Q: What is the starting design, and how does it sit? The target is a prolyl 4-hydroxylase alpha subunit Fe(2+) 2OG dioxygenase domain-containing protein from Gammaproteobacteria, possibly just one domain of it.

Target sequence: MALNVKTRILFYSKRLSIYLVRYPEGHKVVPHVDMVSEGRLYKLNCVLVKPKTGGEFTCEKNVFNLFGRVILFRPDLYQHRVSKIERGNRWLLSFALTQN

Starting minibinder, 73 residues: DDDEEFEEEIMKAVQKLLKKRKKKKSPTDEIIDGLELALEVLKIAAKKNKEDPKEVKEYIEQAEEFLEDMKKK

Structure prediction before any mutation:
């Protein structure tokens, strides 16, 4: 059952990591905060494919959110979630940017 | 099959754009580079997904405007 989320690491380094992720129908991300041991974590999330229904990202506070397609936020500070994908898949290109 | 083709196209685009990347000295420069890469990949994905060209153009133009404003700082 848990084998439907597909994650591919496109680039990995101390300061920048880039992931391509497919979230399948039925998947959700419960409200959470991404704990970090030191520094600051930014995520720039680029929604390449929106599902037909569901799969909506919400965060307590974003640096910016451009039409739900390009979202910059602090996952280490603010609770965020993704609603259940009711129909379709969600494809995400995610940049994790670490600052000290 | 279709998923694999999409993944390969996105991976190739990201890797090609990363080769053009210069070393950056500020966090703002890294965000700008990421946003530029994200917008180019969004254009590729929208074409693959056969999104309405007018709707794609609209949000891309607003995002590019936002990007240019960030560069002035």
């Amino acid at each position: 059952m848990a084998l439907n989320v597909k994650t591919r690491i496109l680039f990995y380094s101390k300061r920048l990591s880039i992931y391509l992720v497919r979230y399948p129908e039925g998947h959700k991300v419960v409200p959470h905060v991404d704990m970090v041991s030191e520094g600051r974590l930014y995520k720039l999330n680029c929604v390449l494919v929106k599902p037909k229904t569901g799969g909506e990202f919400t965060c307590e506070k974003n640096v910016f959110n451009l039409f739900g397609r390009v979202i910059l936020f602090r996952p280490d500070l603010y609770q965020h979630r993704v609603s259940k994908i009711e129909r379709g898949n969600r494809w995400l290109l995610s940049f994790a940017l670490t600052q000290n | 099959d279709d998923d694999e083709e999409f993944e390969e196209e996105i991976m190739k685009a990201v890797q090609k754009l990363l080769k053009k990347r210069k070393k950056k000295k500020s966090p703002t420069d890294e965000i700008i580079d990421g946003l530029e890469l994200a917008l180019e990949v969004l254009k590729i994905a929208a074409k693959k997904n056969k999104e309405d060209p007018k709707e794609v153009k609209e949000y891309i133009e607003q995002a590019e405007e936002f990007l240019e404003d960030m560069k002035k700082k």

A: All structures and outcomes here are computed, with no experiment behind them. The binder lays three helices across largely hydrophobic target strands. Helix 1 covers target L10, I18, L20 and W91, helix 2 covers C46, L48 and F95, and helix 3 meets F64 and F67. Acidic binder residues pair with basic target residues around this patch.

Q: Trial 1 changes the binder's V to Y at position 14, E to W at position 30 and E to W at position 51. What happens?

A: V14 in helix 1 nestles against target L10, I18 and L93, while E30 and E51 form salt bridges with target R15 and R69. The variant ranks far worse than the start and has no reliable pose. Tyrosine may be too bulky, though the lost acids could also matter.

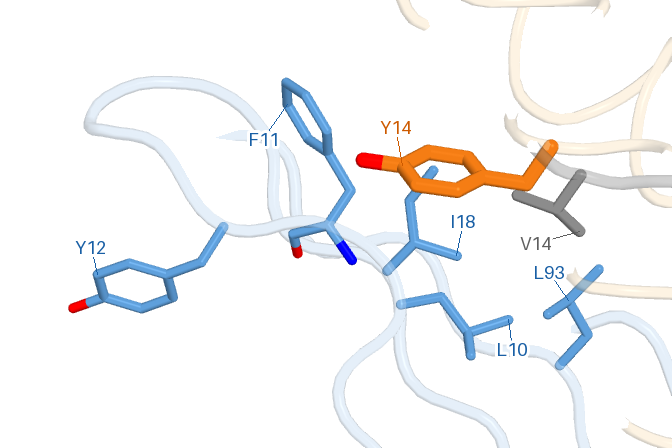
V to Y at position 14, overlaid on the earlier pose, with the old side chain gray, the new one orange and target residues including L10, I18 and L93 blue. The close-ups each come from a single predicted structure, whose polar contacts are dashed; the text follows the consensus of the predictions, so the two can differ.

Q: What about trial 2, L to P at position 42 and F to Y at position 66?

A: L42 in helix 2 touches target C46 and L48, and F66 in helix 3 meets target F64. The pair is computed to be strongly unfavorable, leaving the binder's placement uncertain. Proline is the likelier culprit, since it breaks a helix's backbone hydrogen bonding.

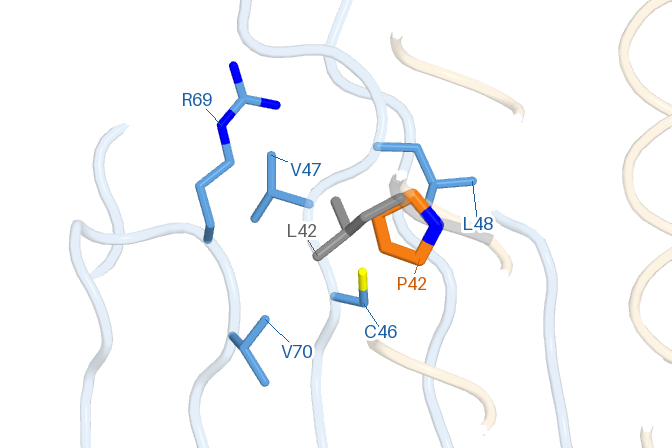
L to P at position 42, near target C46 and L48.

Q: Trial 3 combines E to Q at position 7, I to L at position 10 and A to E at position 45. How does it fare?

A: E7 pairs with target K6 and R8, I10 lies against target L20 and L48, and A45 also touches that L48. This is a much poorer predicted binder, with no dependable pose. Pressing glutamate against leucine may be costly, but the edits are not tested separately.

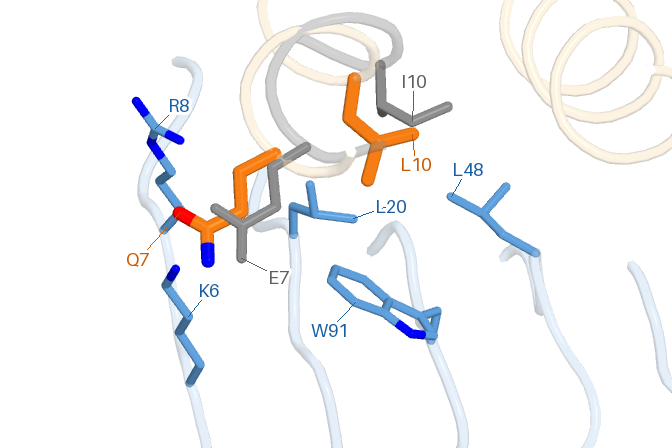
E to Q at position 7 and I to L at position 10, overlaid on the earlier pose near target K6, R8, L20 and L48.

Q: And trial 4, E to D at position 7 and E to D at position 51?

A: E7 reaches target K6 and R8 while resting on L20 and W91. E51, in a loop, reaches target R69. The variant is far inferior by the score and cannot be placed with confidence. Aspartate keeps the charge but is one carbon shorter, so reach or its weaker helix preference may be responsible.

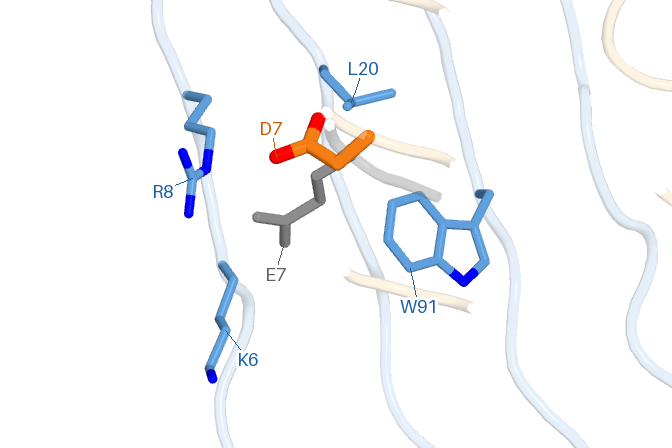
E to D at position 7, near target K6, R8 and W91.

Q: Trial 5 has I to R at position 10 and Y to M at position 59. What follows?

A: I10 contacts target L20 and L48, and Y59 in helix 3 leans on target F67 and R69. The design ranks far worse, and no convincing pose emerges. Burying a charge among leucines is probably expensive, and losing the aromatic ring may add to the cost.

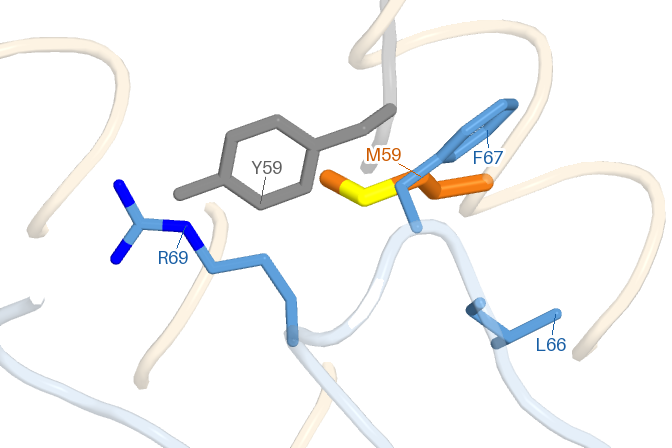
Y to M at position 59, beside target F67 and R69.

Q: How does trial 6 go, with V to I at position 14 and P to E at position 27?

A: V14 faces target L10, I18 and L93, while P27, early in helix 2, touches target Q99. Together the edits are computed to be highly unfavorable, and the docking is unresolved. Space at position 14 may be tight, but the new glutamate could equally be responsible.

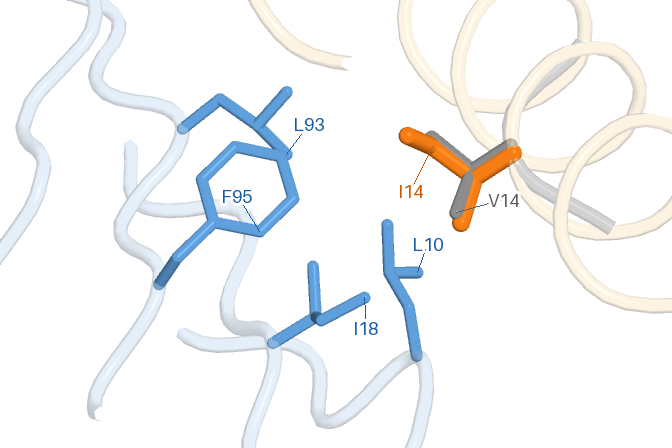
V to I at position 14, among target L10, I18 and L93.

Q: What of trial 7: L to M at position 18, L to E at position 37 and L to V at position 42?

A: L18 covers target F11 and I18, L37 meets target F95, and L42 meets target C46 and L48. The result is a far poorer predicted binder without a trustworthy pose. An acid facing phenylalanine seems a bad match, and valine has less reach than leucine.

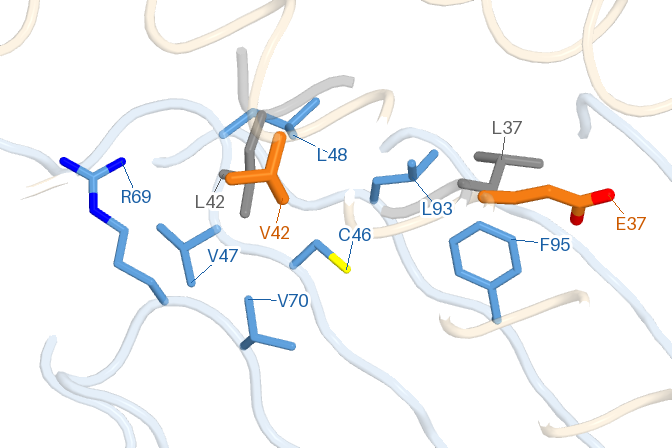
L to V at position 42 and L to E at position 37, near target C46, L48 and F95.

Q: Trial 8 makes D to R at position 3 and Q to E at position 62. Where does it rank?

A: D3 pairs with target R22 and touches W91, while Q62 rests on target F67. It ranks far worse, with the binding arrangement left unclear. One plausible cause is repulsion between the new arginine and target R22.

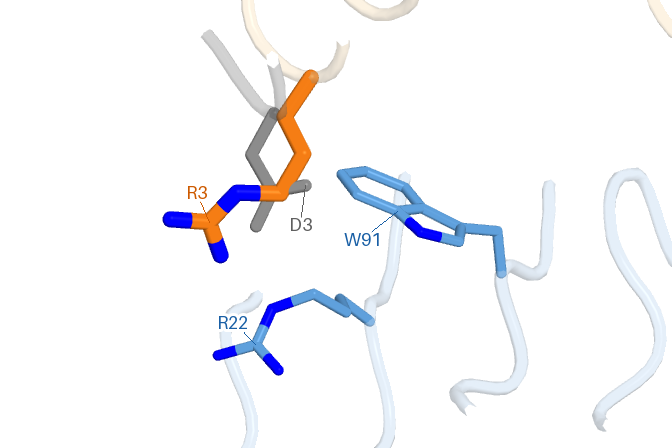
D to R at position 3, beside target R22 and W91.

Q: And trial 9, A to S at position 45?

A: A45 in helix 2 sits against target L48. The edit is computed to be favorable, and this design replaces the start as the current lead. S45 keeps the packing and adds a hydrogen bond to the backbone of target L48. Serine probably suits the spot because it offers a hydroxyl with little extra bulk.

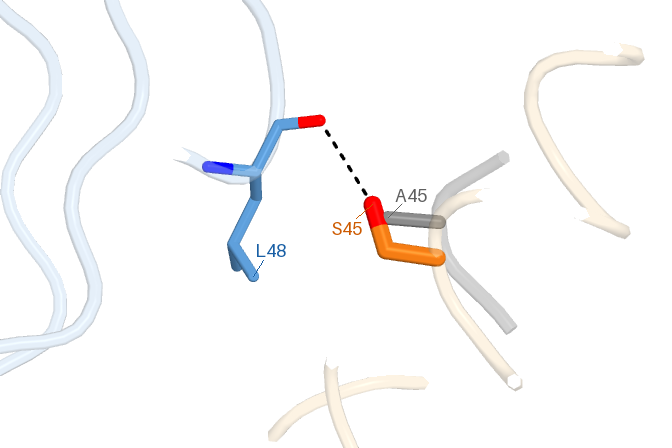
A to S at position 45, beside target L48.

Q: Trial 10 brings D to Q at position 3, V to F at position 14 and E to F at position 58. What is predicted?

A: D3 pairs with target R22, V14 sits among target L10, I18 and L93, and E58 only grazes target F67. By the score, the variant is far inferior to the current lead, and its pose is unreliable. Crowding at position 14 is again plausible, though other edits accompany each substitution there.

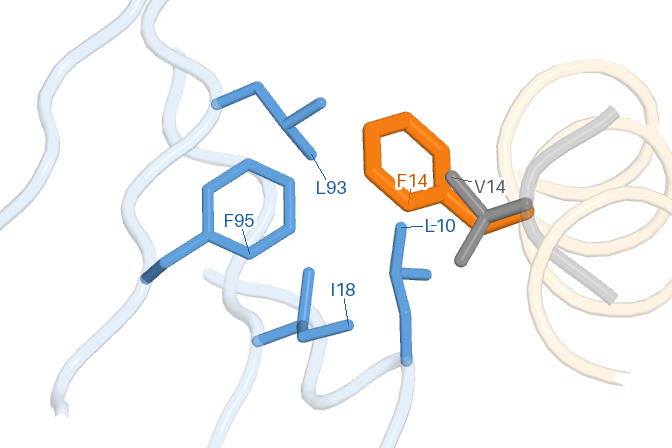
V to F at position 14, overlaid on the earlier pose near target L10, I18 and L93.

Q: What about trial 11, L to M at position 35 and L to T at position 37?

A: Both are in helix 2, L35 against target L44 and F64, and L37 against target F95. This is a better predicted binder and becomes the current lead. M35 keeps those neighbors and adds target V70, while T37 still meets F95. In helix 3, F66 gains target L66 and M70 gains target F64. Flexible methionine may improve packing enough to offset E30 losing target R15 and A38 losing target F95, but neither edit can be credited alone.

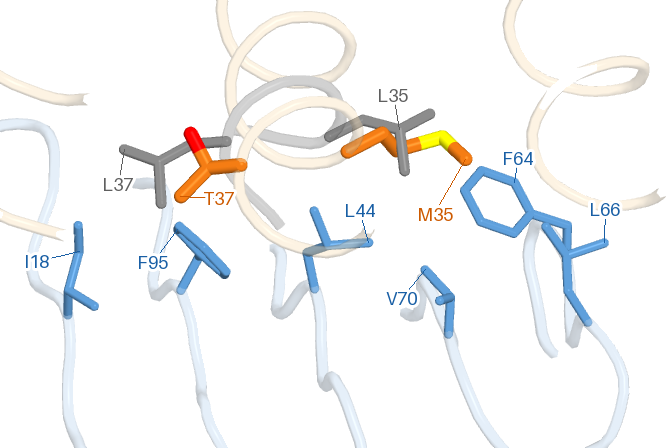
L to M at position 35 and L to T at position 37, near target L44, F64, V70 and F95.

Q: Trial 12 pairs E to Y at position 7 with M to R at position 11. How does it compare?

A: E7 holds salt bridges to target K6 and R8, and M11 lies across target R8 and L10. The ranking is about level, so the current lead stays. Y7 lies against target R8, L10, L20 and W91, R11 keeps target L10, and binder E4 now pairs with target R8. Ring packing and the replacement salt bridge may make up for what is lost.

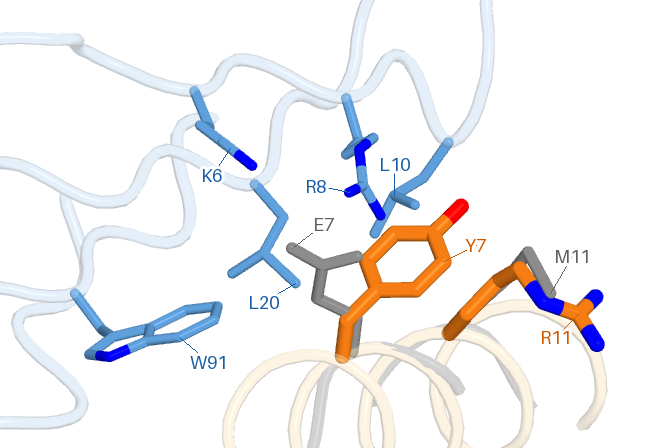
E to Y at position 7 and M to R at position 11, near target R8, L10 and W91.

Q: And trial 13, P to L at position 27 with G to A at position 34?

A: P27 touches target Q99, and G34 in helix 2 scarcely reaches target L44 and F95. The design ranks better, and both edits carry forward. L27 settles against target Y42 and L97, and A34 against target F95. Binder K24 gains a backbone hydrogen bond to target R15, while M11 loses target R8. Both new side chains probably fill hydrophobic space, and alanine may also steady the helix.

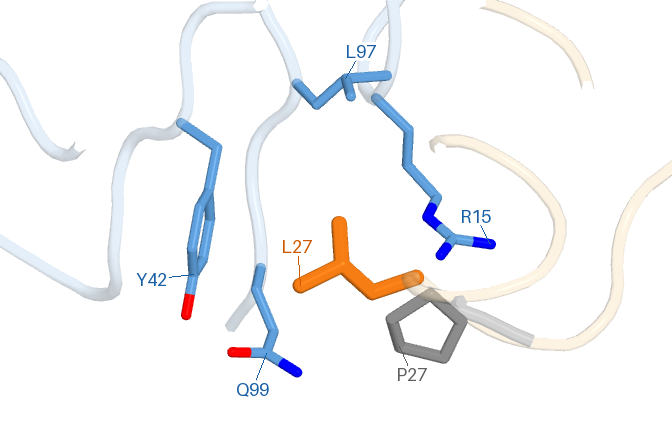
P to L at position 27, near target Y42, L97 and Q99.

Q: Trial 14 makes K to P at position 25, E to D at position 30 and D to F at position 33. What results?

A: K25, in a loop, brushes target R15, E30 only skims target R15, L16 and L97, and D33 has no consistent target partner. Superior by the score, this variant becomes the current lead. F33 now covers target L16, while P25 and D30 make little or no contact. Binder E8 pairs with target R8, M11 regains that arginine and A34 adds target L44, though the K24 hydrogen bond goes. The new hydrophobic contact may explain the gain, but a stiffer loop could contribute.

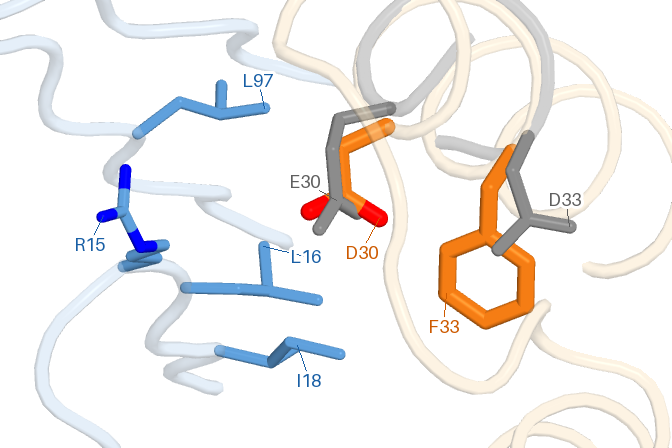
E to D at position 30 and D to F at position 33, near target R15, L16 and L97.

Q: How about trial 15, F to Y at position 6 and N to S at position 49?

A: F6 in helix 1 contacts target L48, V49 and W91, and N49 now only brushes target V49. The pair is computed to be roughly neutral and is not kept. Y6 retains just W91, while S49 meets target V49 and binder K48 meets target V49 and W91. Binder I10, M11 and V14 each lose some packing, so gains and losses appear to cancel.

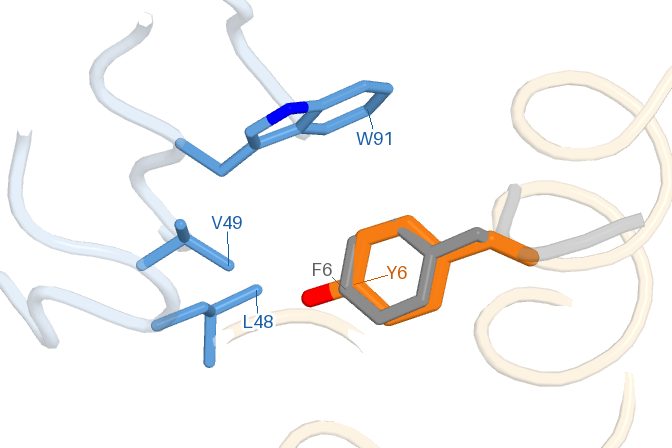
F to Y at position 6, near target L48, V49 and W91.

Q: What does trial 16, M to S at position 11, do?

A: M11 spans target R8 and L10. The variant ranks about the same, leaving the current lead in place. S11 hardly reaches either residue, which suggests that methionine's packing here contributes little.

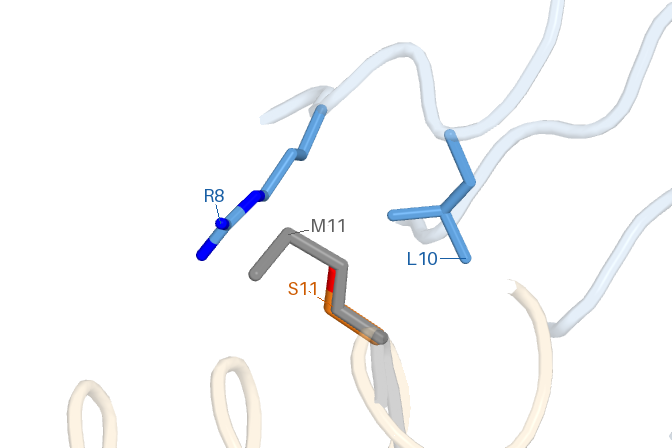
M to S at position 11, beside target R8 and L10.

Q: And trial 17, Q to I at position 15 with T to W at position 37?

A: Q15 in helix 1 hydrogen bonds to the backbone of target L10, and T37 touches target F95. This is a poorer predicted binder, so it is dropped. I15 has no lasting target contact. W37 reaches target I18 as well as F95, but binder F33 loses target L16. The missing hydrogen bond, crowding by tryptophan, or both may be to blame.

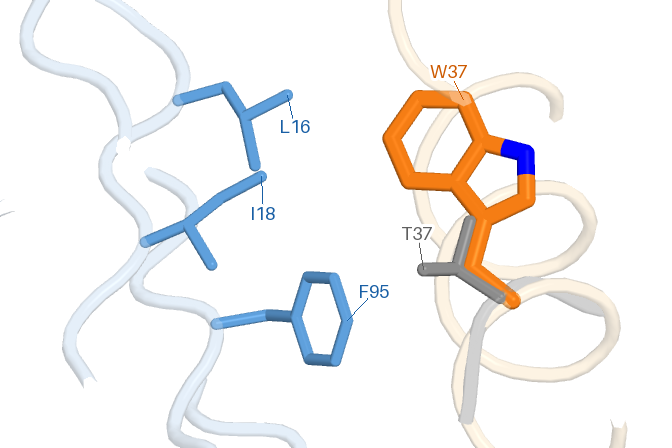
T to W at position 37, near target L16, I18 and F95.

Q: Which design is best overall?

A: The design from trial 14, which ranks far better than the start and has a confidently predicted interface. Its new residues are P25, L27, D30, F33, A34, M35, T37 and S45.

Final sequence: DDDEEFEEEIMKAVQKLLKKRKKKPSLTDDIIFAMETALEVLKISAKKNKEDPKEVKEYIEQAEEFLEDMKKK

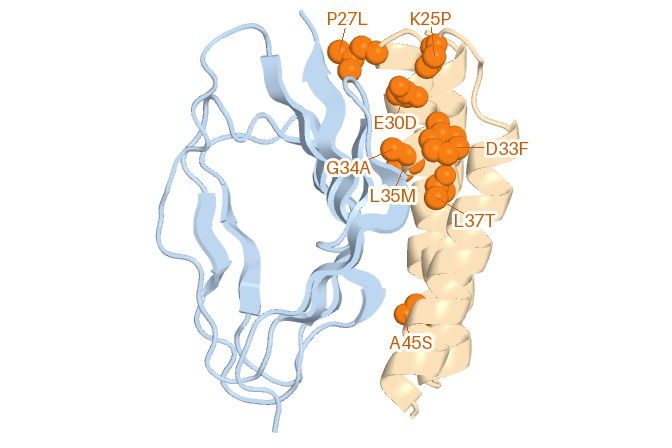
The whole final complex, with the target pale blue, the binder pale orange and side chains that differ from the start as orange spheres.

Q: What does this target want from a binder?

A: The predictions favor broad hydrophobic coverage of its strands, carried by binder F6, I10, V14 and L18 in helix 1, V41 and L42 in helix 2, and the rings of Y59 and F66 in helix 3. They favor extending it with nonpolar side chains at positions 27, 33, 34 and 35, although those gains come from combined edits. The one isolated gain is a small hydrogen bond donor at position 45, facing the backbone of target L48.

Around the patch, binder D3, E7, E8 and E51 complement the target's basic residues, and Q15 bonds to its backbone. Position 11 is permissive, position 7 accepts tyrosine alongside R11, and position 37 appears to suit a modest, uncharged side chain. With the caution that these changes come in company, the predictions argue against enlarging V14, putting charges at positions 10, 37 or 45, placing proline at 42, or losing the acid at 3 or the glutamate at 51.